Scientist: The target is the MATH domain of Arabidopsis thaliana At2g42470, a MATH domain and coiled-coil domain-containing protein.

Target sequence: QTSFTFEIDNFLEKGDAISPIFISGGCEWFIRVWQIEDHLAVTLSVPNLESLRYGWERRTKYSFIVLNQSGRELERTFEVEGLFCTELLEWCHPKVMPTNKLQEVCLENNKLIIEVQV

Starting antibody Fv, with heavy (HC) and light (LC) chains each numbered sequentially: VH: QVQLVESGGGVVRPGRSLRLSCAASGFTFSNYDMNWVRQAPGKGLEWVAYILRGQGFTYYRDSVKGRFTISRDDSKNTLYLQMNSLRTEDTAVYYCARDGFIKKDGRKYYQGMDVWGLGTTVTVSS VL: DIVMTQSPLSLSVTPGEPASISCRSSQSLDPQYGGVFLDWYLQKPGHSPQLLIYLVSKRASGVPDRFSGSGSGTEYTLKISRVEAEDVGVYYCMQKFNPRITFGQGTKLEIK

Folding the sequences together gives this model.
């Protein structure tokens, strides 16, 4: 299992952010961190559909963690297993953190730090 | 004001290519995900493709995957749809549409496709 | 792909009367993205579509409060409490899931 850390400056003002591509288990991934209704949501996606062979699929266990600047865990989603394939290119954890807590998290230094364990 | 204007439609034979453009004005184009949606004559709406802002990750309906390429040039405030290997069933009015958001309490929240262009007509016939 | 089925396909309403349009999905749309991405669009005759409702029940900017949306799972409804002449057109529901987008086939609303 591999982790990837995405730091987002000015998240409250931006409202969403899209990560660079990262590699886990020989696959390319990216995340989108966004605000939907009253929660922070994080979507794990497969980029570049055109480069995937016909019938490609992968069962993946993943979780998301919100960190402070010192690396301390503030919120953690439970681990889920999702099937990714050419018809199902992304899965979302819709309730990573309530949006009313984002101000407290981001007030320290105006950053949101998300770790993805895939 | 906020505006999307499509161009590049026309009449072509099957197997040929067309490139559609969508010029954006009145808003910061680079902050928005963008869609192409089409409507065949007398038919309903059919989503074609979308492209995320930033690094420009793309997704397509199955029937156009491998034939159509959505792209964007943020420096020109322009969305594109390259349509190769056109088929008669691709005949439609093509709209560009932006995925909107609402700012509330200094935060940005999803809103659906809030601004649409007027459309450009593509006709594929022998 | 998720099939979105609207009913009725055509609706004729006397001005001032209510209208209701149903949208059913071929599978549950339970939250994929922190909410249900189910939107409603109106296409007036000769015009481009315009957003009415997003995330099941939220009205877009400038949309009168006589429009309301509701639903969950596989069944969603758009209601117009008092139909006016400017409401004429074709109404579409739309969903976004994994990350494919599909529209319903449309419901044409006319004035009697």
């Amino acid at each position: 299992q591999t982790s990837f850390t995405f730091e987002i400056d000015n998240f409250l003002e931006k409202g969403d952010a899209i990560s660079p591509i990262f590699i886990s288990g020989g696959c390319e991934w990216f995340i989108r961190v966004w605000q939907i209704e009253d929660h922070l949501a994080v979507t794990l996606s497969v980029p570049n559909l055109e480069s995937l062979r016909y019938g490609w699929e992968r069962r993946t266990k993943y979780s998301f963690i919100v960190l402070n600047q010192s690396g301390r865990e503030l919120e953690r989603t439970f681990e889920v297993e999702g099937l990714f394939c050419t018809e199902l290119l992304e899965w979302c954890h819709p309730k990573v953190m309530p949006t009313n807590k984002l101000q407290e998290v981001c007030l320290e230094n105006n950053k949101l730090i998300i770790e993805v364990q895939v | 004001q906020v505006q999307l204007v499509e161009s590049g439609g026309g009449v072509v034979r099957p197997g040929r290519s067309l490139r559609l453009s969508c010029a954006a004005s009145g808003f910061t184009f680079s902050n928005y995900d963008m869609n192409w949606v089409r409507q065949a004559p007398g038919k309903g709406l059919e989503w074609v493709a979308y492209i995320l802002r930033g690094q420009g990750f793309t997704y397509y309906r199955d029937s156009v995957k491998g034939r159509f390429t959505i792209s964007r040039d943020d420096s020109k405030n322009t969305l594109y749809l390259q349509m190769n290997s056109l088929r008669t069933e691709d005949t439609a009015v093509y709209y560009c549409a932006r995925d909107g958001f609402i700012k509330k309490d200094g935060r940005k929240y999803y809103q659906g496709m809030d601004v649409w262009g007027l459309g450009t007509t593509v006709t594929v016939s022998s | 792909d998720i099939v979105m089925t609207q009913s009725p396909l055509s609706l004729s309403v006397t001005p001032g009367e209510p209208a209701s349009i149903s949208c059913r999905s071929s599978q549950s749309l339970d939250p994929q993205y922190g909410g249900v991405f189910l939107d409603w669009y109106l296409q007036k005759p000769g015009h481009s579509p315009q957003l009415l409702i997003y995330l099941v029940s939220k009205r877009a900017s400038g949309v009168p409060d006589r429009f309301s949306g509701s639903g969950s799972g596989t069944e969603y409804t758009l209601k117009i409490s008092r139909v006016e002449a400017e409401d004429v057109g074709v109404y579409y529901c739309m969903q976004k899931f994994n990350p494919r987008i599909t529209f319903g086939q449309g419901t044409k609303l006319e004035i009697k």

All structures and binding outcomes here are computed, not measured.

Round 1 makes HC R107S, LC P31F and LC G35P. The arginine touches target L12, Q35 and Q103 and hydrogen-bonds to the target's T99 backbone; neither LC residue has a steady contact. Does binding improve?

Colleague: No, predicted binding is far worse. No reliable pose emerges, so contacts cannot say which edit is responsible. The starting design remains the current lead.

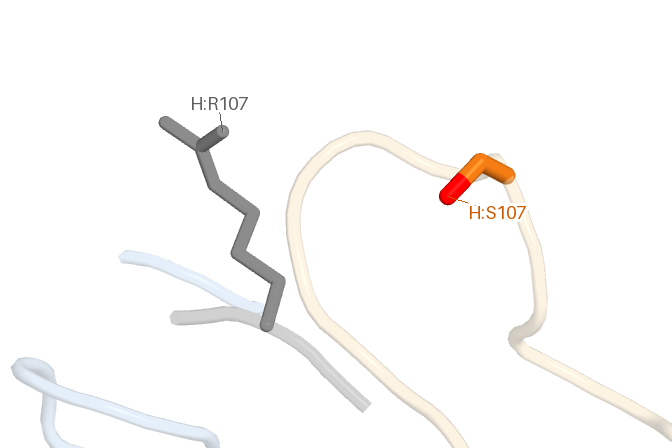
HC R107S, with the old side chain (gray) overlaid on the new (orange) and no target residue (otherwise blue) near enough to draw. In every panel, a dashed line is a polar contact in that particular model; the text follows the consensus of the predictions, so the two can differ.

Scientist: LC K58 rests against target E37. Does LC K58Y damage the interface?

Colleague: Yes, binding is expected to suffer badly, and the pose is uncertain. Losing a positive charge beside the acidic target E37 may be the cause.

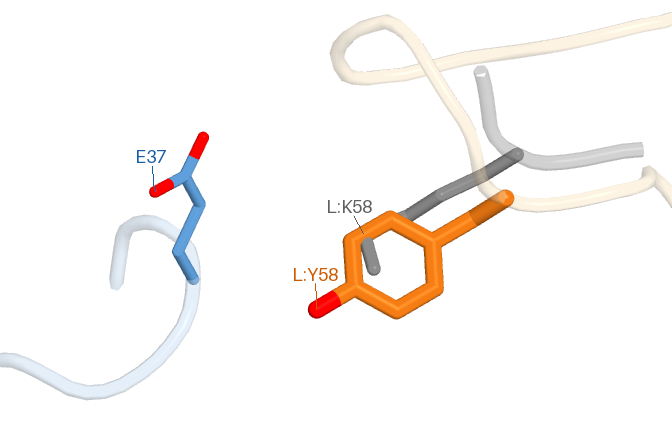
LC K58Y with target E37.

Scientist: LC F37 contacts target W34 and I36, and LC N98 contacts target L88. After LC F37W and LC N98A, does binding go down?

Colleague: Yes, sharply in the prediction, with no dependable pose. The larger ring might crowd the target, or alanine might give up useful contact; this round cannot separate them.

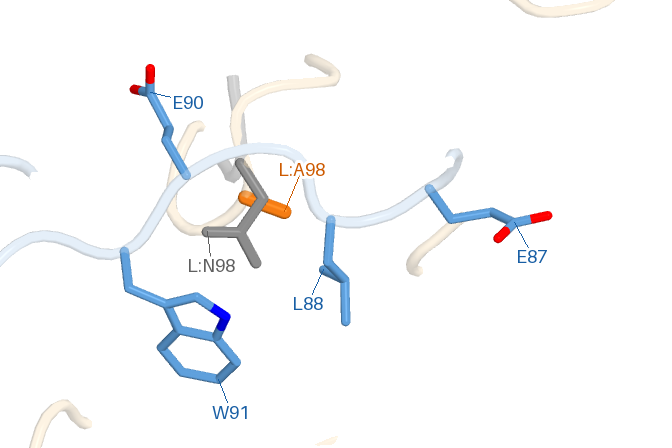
LC N98A with target E87, L88, E90 and W91.

Scientist: Round 4 combines HC K103R and HC D105K, at positions without steady contacts, with HC R107S, which removes the arginine lying along target Q35. Is that tolerated?

Colleague: Yes, predicted affinity is about unchanged, so the current lead stays. HC R103 hydrogen-bonds to the target's E13 backbone, HC K105 grazes target Q103, and HC S107 hydrogen-bonds to target Q35. These polar contacts may offset the lost arginine packing.

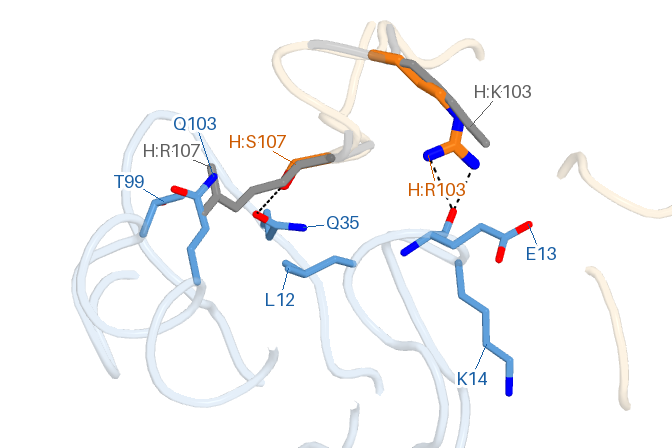
HC R107S and HC K103R with target E13, Q35, T99 and Q103.

Scientist: HC K53 would replace an arginine that forms a salt bridge and a backbone hydrogen bond with target D16, close to target R32. What happens with that edit, HC R53K, plus HC K103R, where lysine has no steady contact?

Colleague: Predicted binding rises greatly, and both edits enter the current lead. HC K53 keeps both bonds and packs against target D16 and I18, while HC R103 only brushes target E13. Lysine plausibly eases repulsion from target R32, though neither edit is tested alone.

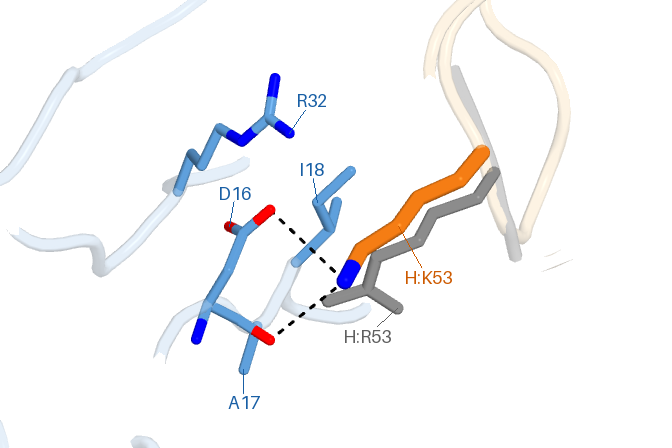
HC R53K with target D16, I18 and R32.

Scientist: LC F37 sits on target W34 and I36, and LC P99 on target L89 and E90. Do LC F37L and LC P99F make a better or a worse binder?

Colleague: A far worse one, as modelled, with no trustworthy pose. Leucine may cover target W34 less well than an aromatic ring, but the proline edit could also contribute.

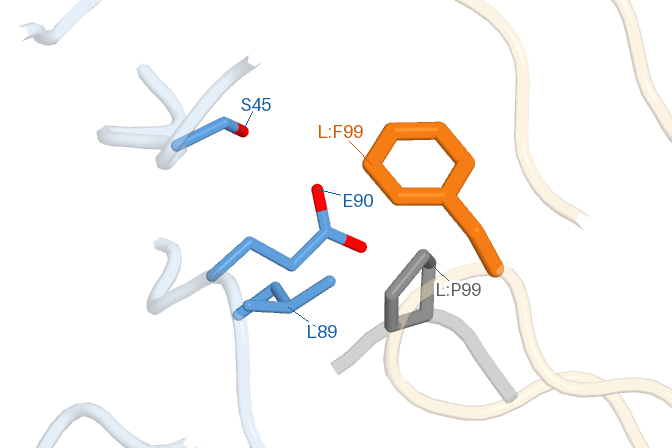
LC P99F with target S45, L89 and E90.

Scientist: Round 7 makes HC F57L, HC R103K and LC N98V. The phenylalanine covers target I21, F30 and P47, and the arginine grazes target E13. The asparagine contacts target L88, E90 and W91, with a backbone bond to target L89. Is binding any better?

Colleague: No, it is predicted to be much worse. HC L57 loses target I21, HC K103 has no steady partner, and LC V98 keeps only target E90. Thinner packing on two hydrophobic patches is a likely reason.

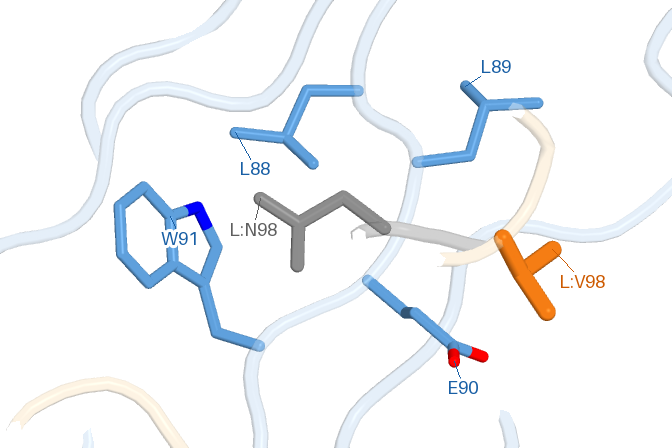
LC N98V with target L88, L89, E90 and W91.

Scientist: HC Y109 lies across target Q35, I36, E37 and T99, hydrogen-bonding to the last. Does HC Y109T harm the interface?

Colleague: No, binding is expected to hold, though the edit is not kept. Threonine just grazes target Q35 and E37. A new salt bridge from LC K58 to target E37 may compensate.

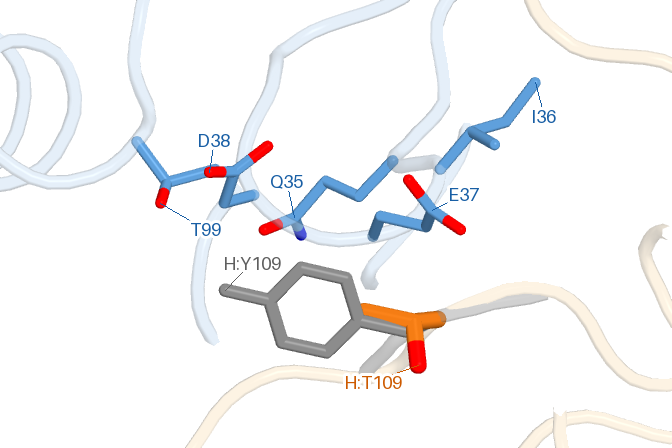
HC Y109T with target Q35, I36, E37 and T99.

Scientist: Round 9 replaces that tyrosine through HC Y109N, alongside HC R103H and HC R107T. HC R103 brushes target E13, and HC R107 contacts target Q35 and T99. Does binding drop?

Colleague: Yes, computed binding drops. HC H103 has no steady contact, HC T107 hydrogen-bonds to target Q35, and HC N109 to the target's E37 backbone. HC K108 loses its backbone bond to target Q35 and HC Y110 leaves target W34, suggesting that the CDR-H3 loop sits less snugly.

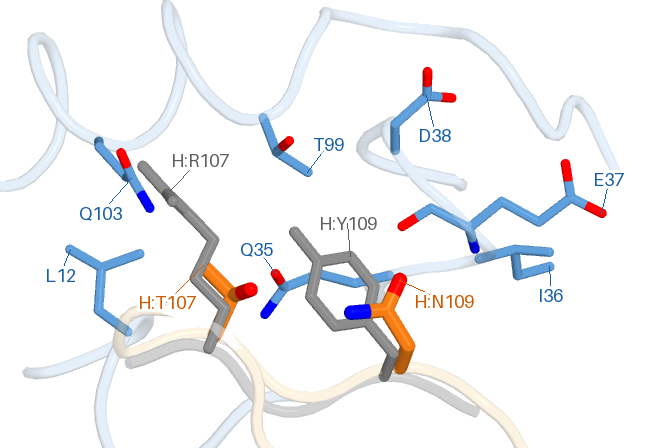
HC Y109N and HC R107T with target Q35, E37, T99 and Q103.

Scientist: HC Y59 touches target L89, and HC R107 hydrogen-bonds to the target's T99 backbone. Are HC Y59F and HC R107Q tolerated without loss of affinity?

Colleague: No, predicted affinity falls. HC F59 keeps target L89, and HC Q107 hydrogen-bonds to target Q35 and Q103. The cost may lie elsewhere: hydrogen bonds vanish between HC K53 and target D16, and between HC Y109 and target T99.

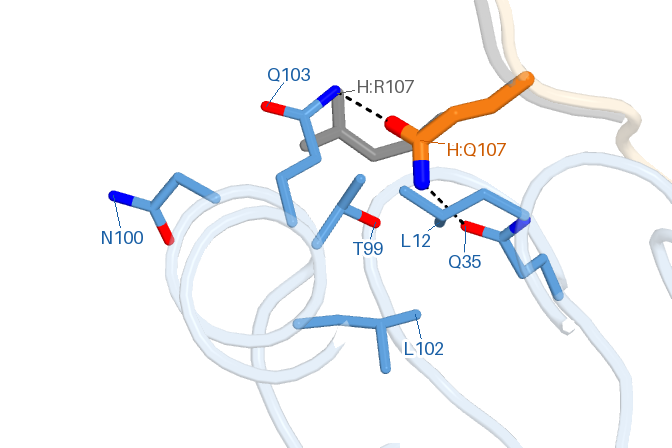
HC R107Q with target L12, Q35, T99 and Q103.

Scientist: LC Y33 contacts target H93, LC G35 skims target P94, and LC P99 meets target L89 and E90. What happens with LC Y33N, LC G35I and LC P99F?

Colleague: Modelled binding stays put, as does the current lead. LC N33 makes only glancing contacts, LC I35 packs against target I36 and P94, and LC F99 keeps the proline's partners. The added packing may balance losses such as the backbone bond from LC N98 to target L89.

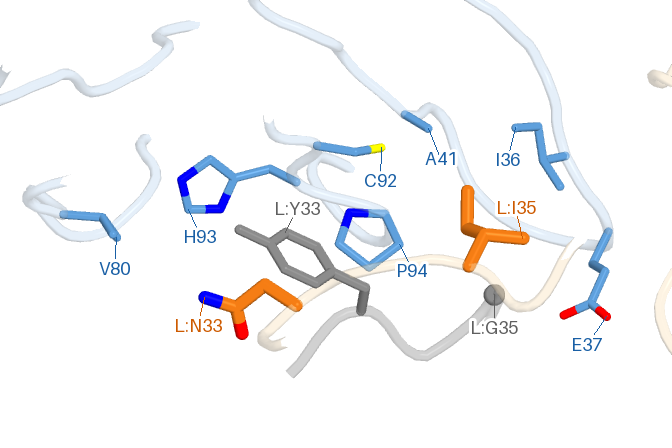
LC Y33N and LC G35I with target I36, H93 and P94.

Scientist: Round 12 makes HC Y109N, LC Y33F and LC G34L. The HC tyrosine spans target Q35 to E37 and T99, the LC tyrosine meets target H93, and the glycine skims target P94. Better binder or worse?

Colleague: Worse, by prediction. LC F33 adds target F78 and V80, and LC L34 reaches target W91, C92 and H93. HC N109 holds target I36 and E37, but both it and HC R107 lose target Q35 and T99, which may outweigh those gains.

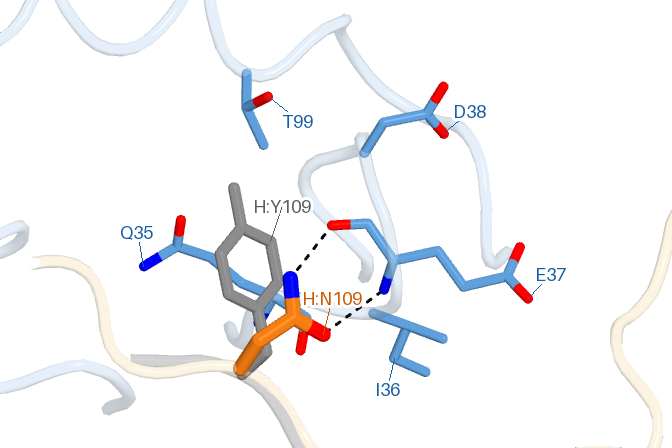
HC Y109N with target Q35, I36, E37 and T99.

Scientist: LC G35 has only slight contact with target P94. Does LC G35P alone improve binding?

Colleague: No, predicted binding stays about the same, and the current lead is unchanged. Proline settles against target I36 and P94, but other LC contacts with target E90, W91 and H93 disappear, perhaps cancelling the benefit.

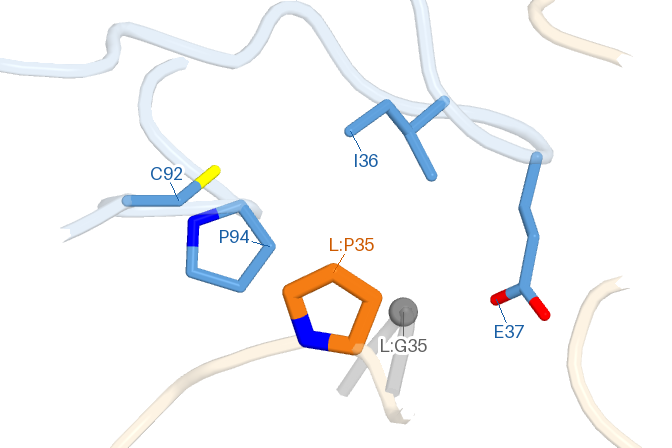
LC G35P with target I36, C92 and P94.

Scientist: Round 14 joins LC G35P with HC R107S and LC P99S. Besides the glycine near target P94, that replaces the arginine on target Q35 and T99 and the proline on target L89 and E90. Is the interface damaged?

Colleague: No, binding is predicted to benefit, and all three edits join the current lead. HC S107 hydrogen-bonds to target Q35 and Q103, LC P35 packs against target I36 and C92, and LC S99 hydrogen-bonds to target E90. Small hydroxyl side chains seem to suit these polar partners, though the credit belongs to the combination. Two of these edits also appear in round 1, casting suspicion on LC P31F there, albeit in a different background.

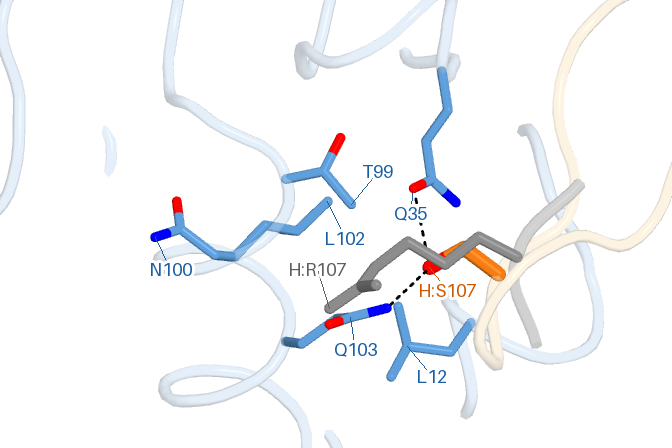
HC R107S with target Q35, T99 and Q103.

Scientist: HC D105 now hydrogen-bonds through its backbone to target Q103. After HC D105K, does binding go down?

Colleague: No, it rises slightly in the prediction, and the edit is carried forward. Lysine keeps the backbone bond, while HC F101 gains target G15 and HC Y109 gains target I36 and D38. No new contact by the lysine explains it, so a small loop adjustment may be responsible.

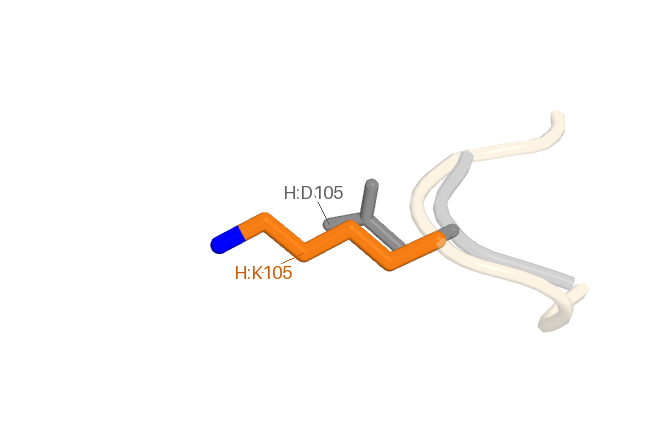
HC D105K, with no target residue near enough to draw.

Scientist: HC G106 grazes target L12 and Q103, HC S107 bonds to target Q35 and Q103, and LC F37 rests on target W34. Are HC G106S, HC S107E and LC F37W tolerated?

Colleague: No, much of the predicted affinity is lost. HC S106 brushes target L12 and E13, HC E107 bonds to target Q103 but no longer Q35, and LC W37 contacts target W34 and I36. HC R103 loses its salt bridge with target E13, so added negative charge or the loss of glycine may unsettle the loop. The tryptophan, also present in round 3, remains suspect too.

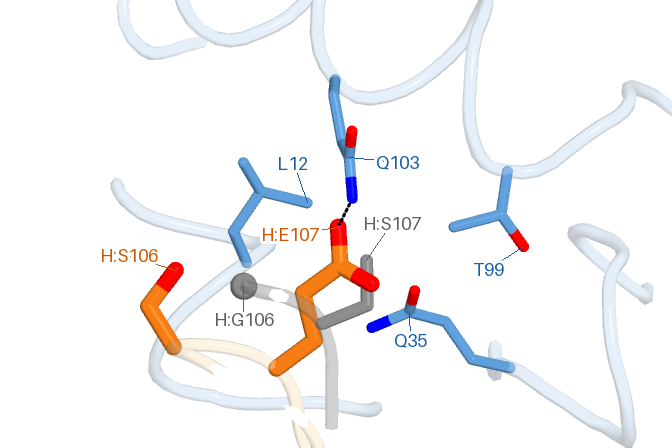
HC S107E and HC G106S with target L12, Q35, T99 and Q103.

Scientist: Which design ranks best overall?

Colleague: The one from round 15, predicted to bind far better than the start, with a confidently modelled interface. It carries HC R53K, K103R, D105K and R107S, plus LC G35P and P99S.

Its sequence: VH: QVQLVESGGGVVRPGRSLRLSCAASGFTFSNYDMNWVRQAPGKGLEWVAYILKGQGFTYYRDSVKGRFTISRDDSKNTLYLQMNSLRTEDTAVYYCARDGFIRKKGSKYYQGMDVWGLGTTVTVSS VL: DIVMTQSPLSLSVTPGEPASISCRSSQSLDPQYGPVFLDWYLQKPGHSPQLLIYLVSKRASGVPDRFSGSGSGTEYTLKISRVEAEDVGVYYCMQKFNSRITFGQGTKLEIK

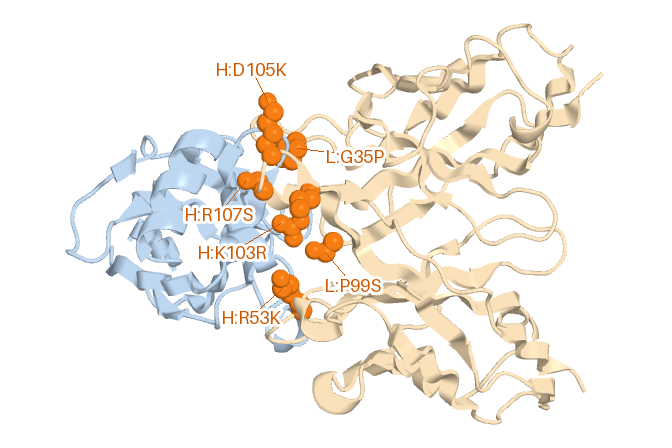
The whole final complex, with the target pale blue, the binder pale orange and side chains that differ from the start as orange spheres.

Scientist: What does this target want from a binder?

Colleague: The predictions favor matched charges: HC D33 against target R32, HC K53 against target D16, and HC R103 and K108 against target E13. They favor hydrophobic cover from HC L52 and F57 over target I18, I21, F30 and P47, and aromatic rings at HC Y110 and LC F37 on target W34. Serines at HC 107 and LC 99 do well together with proline at LC 35, while LC N98 hydrogen-bonds to the target backbone at T86 and L89. HC 109 accepts tyrosine or threonine.

The clearest thing to avoid is tyrosine in place of LC K58, beside target E37. Replacing LC F37, LC N98 or HC F57, or placing asparagine at HC 109 or glutamate at HC 107, also accompanies weaker predicted binding, although those warnings all come from combined edits.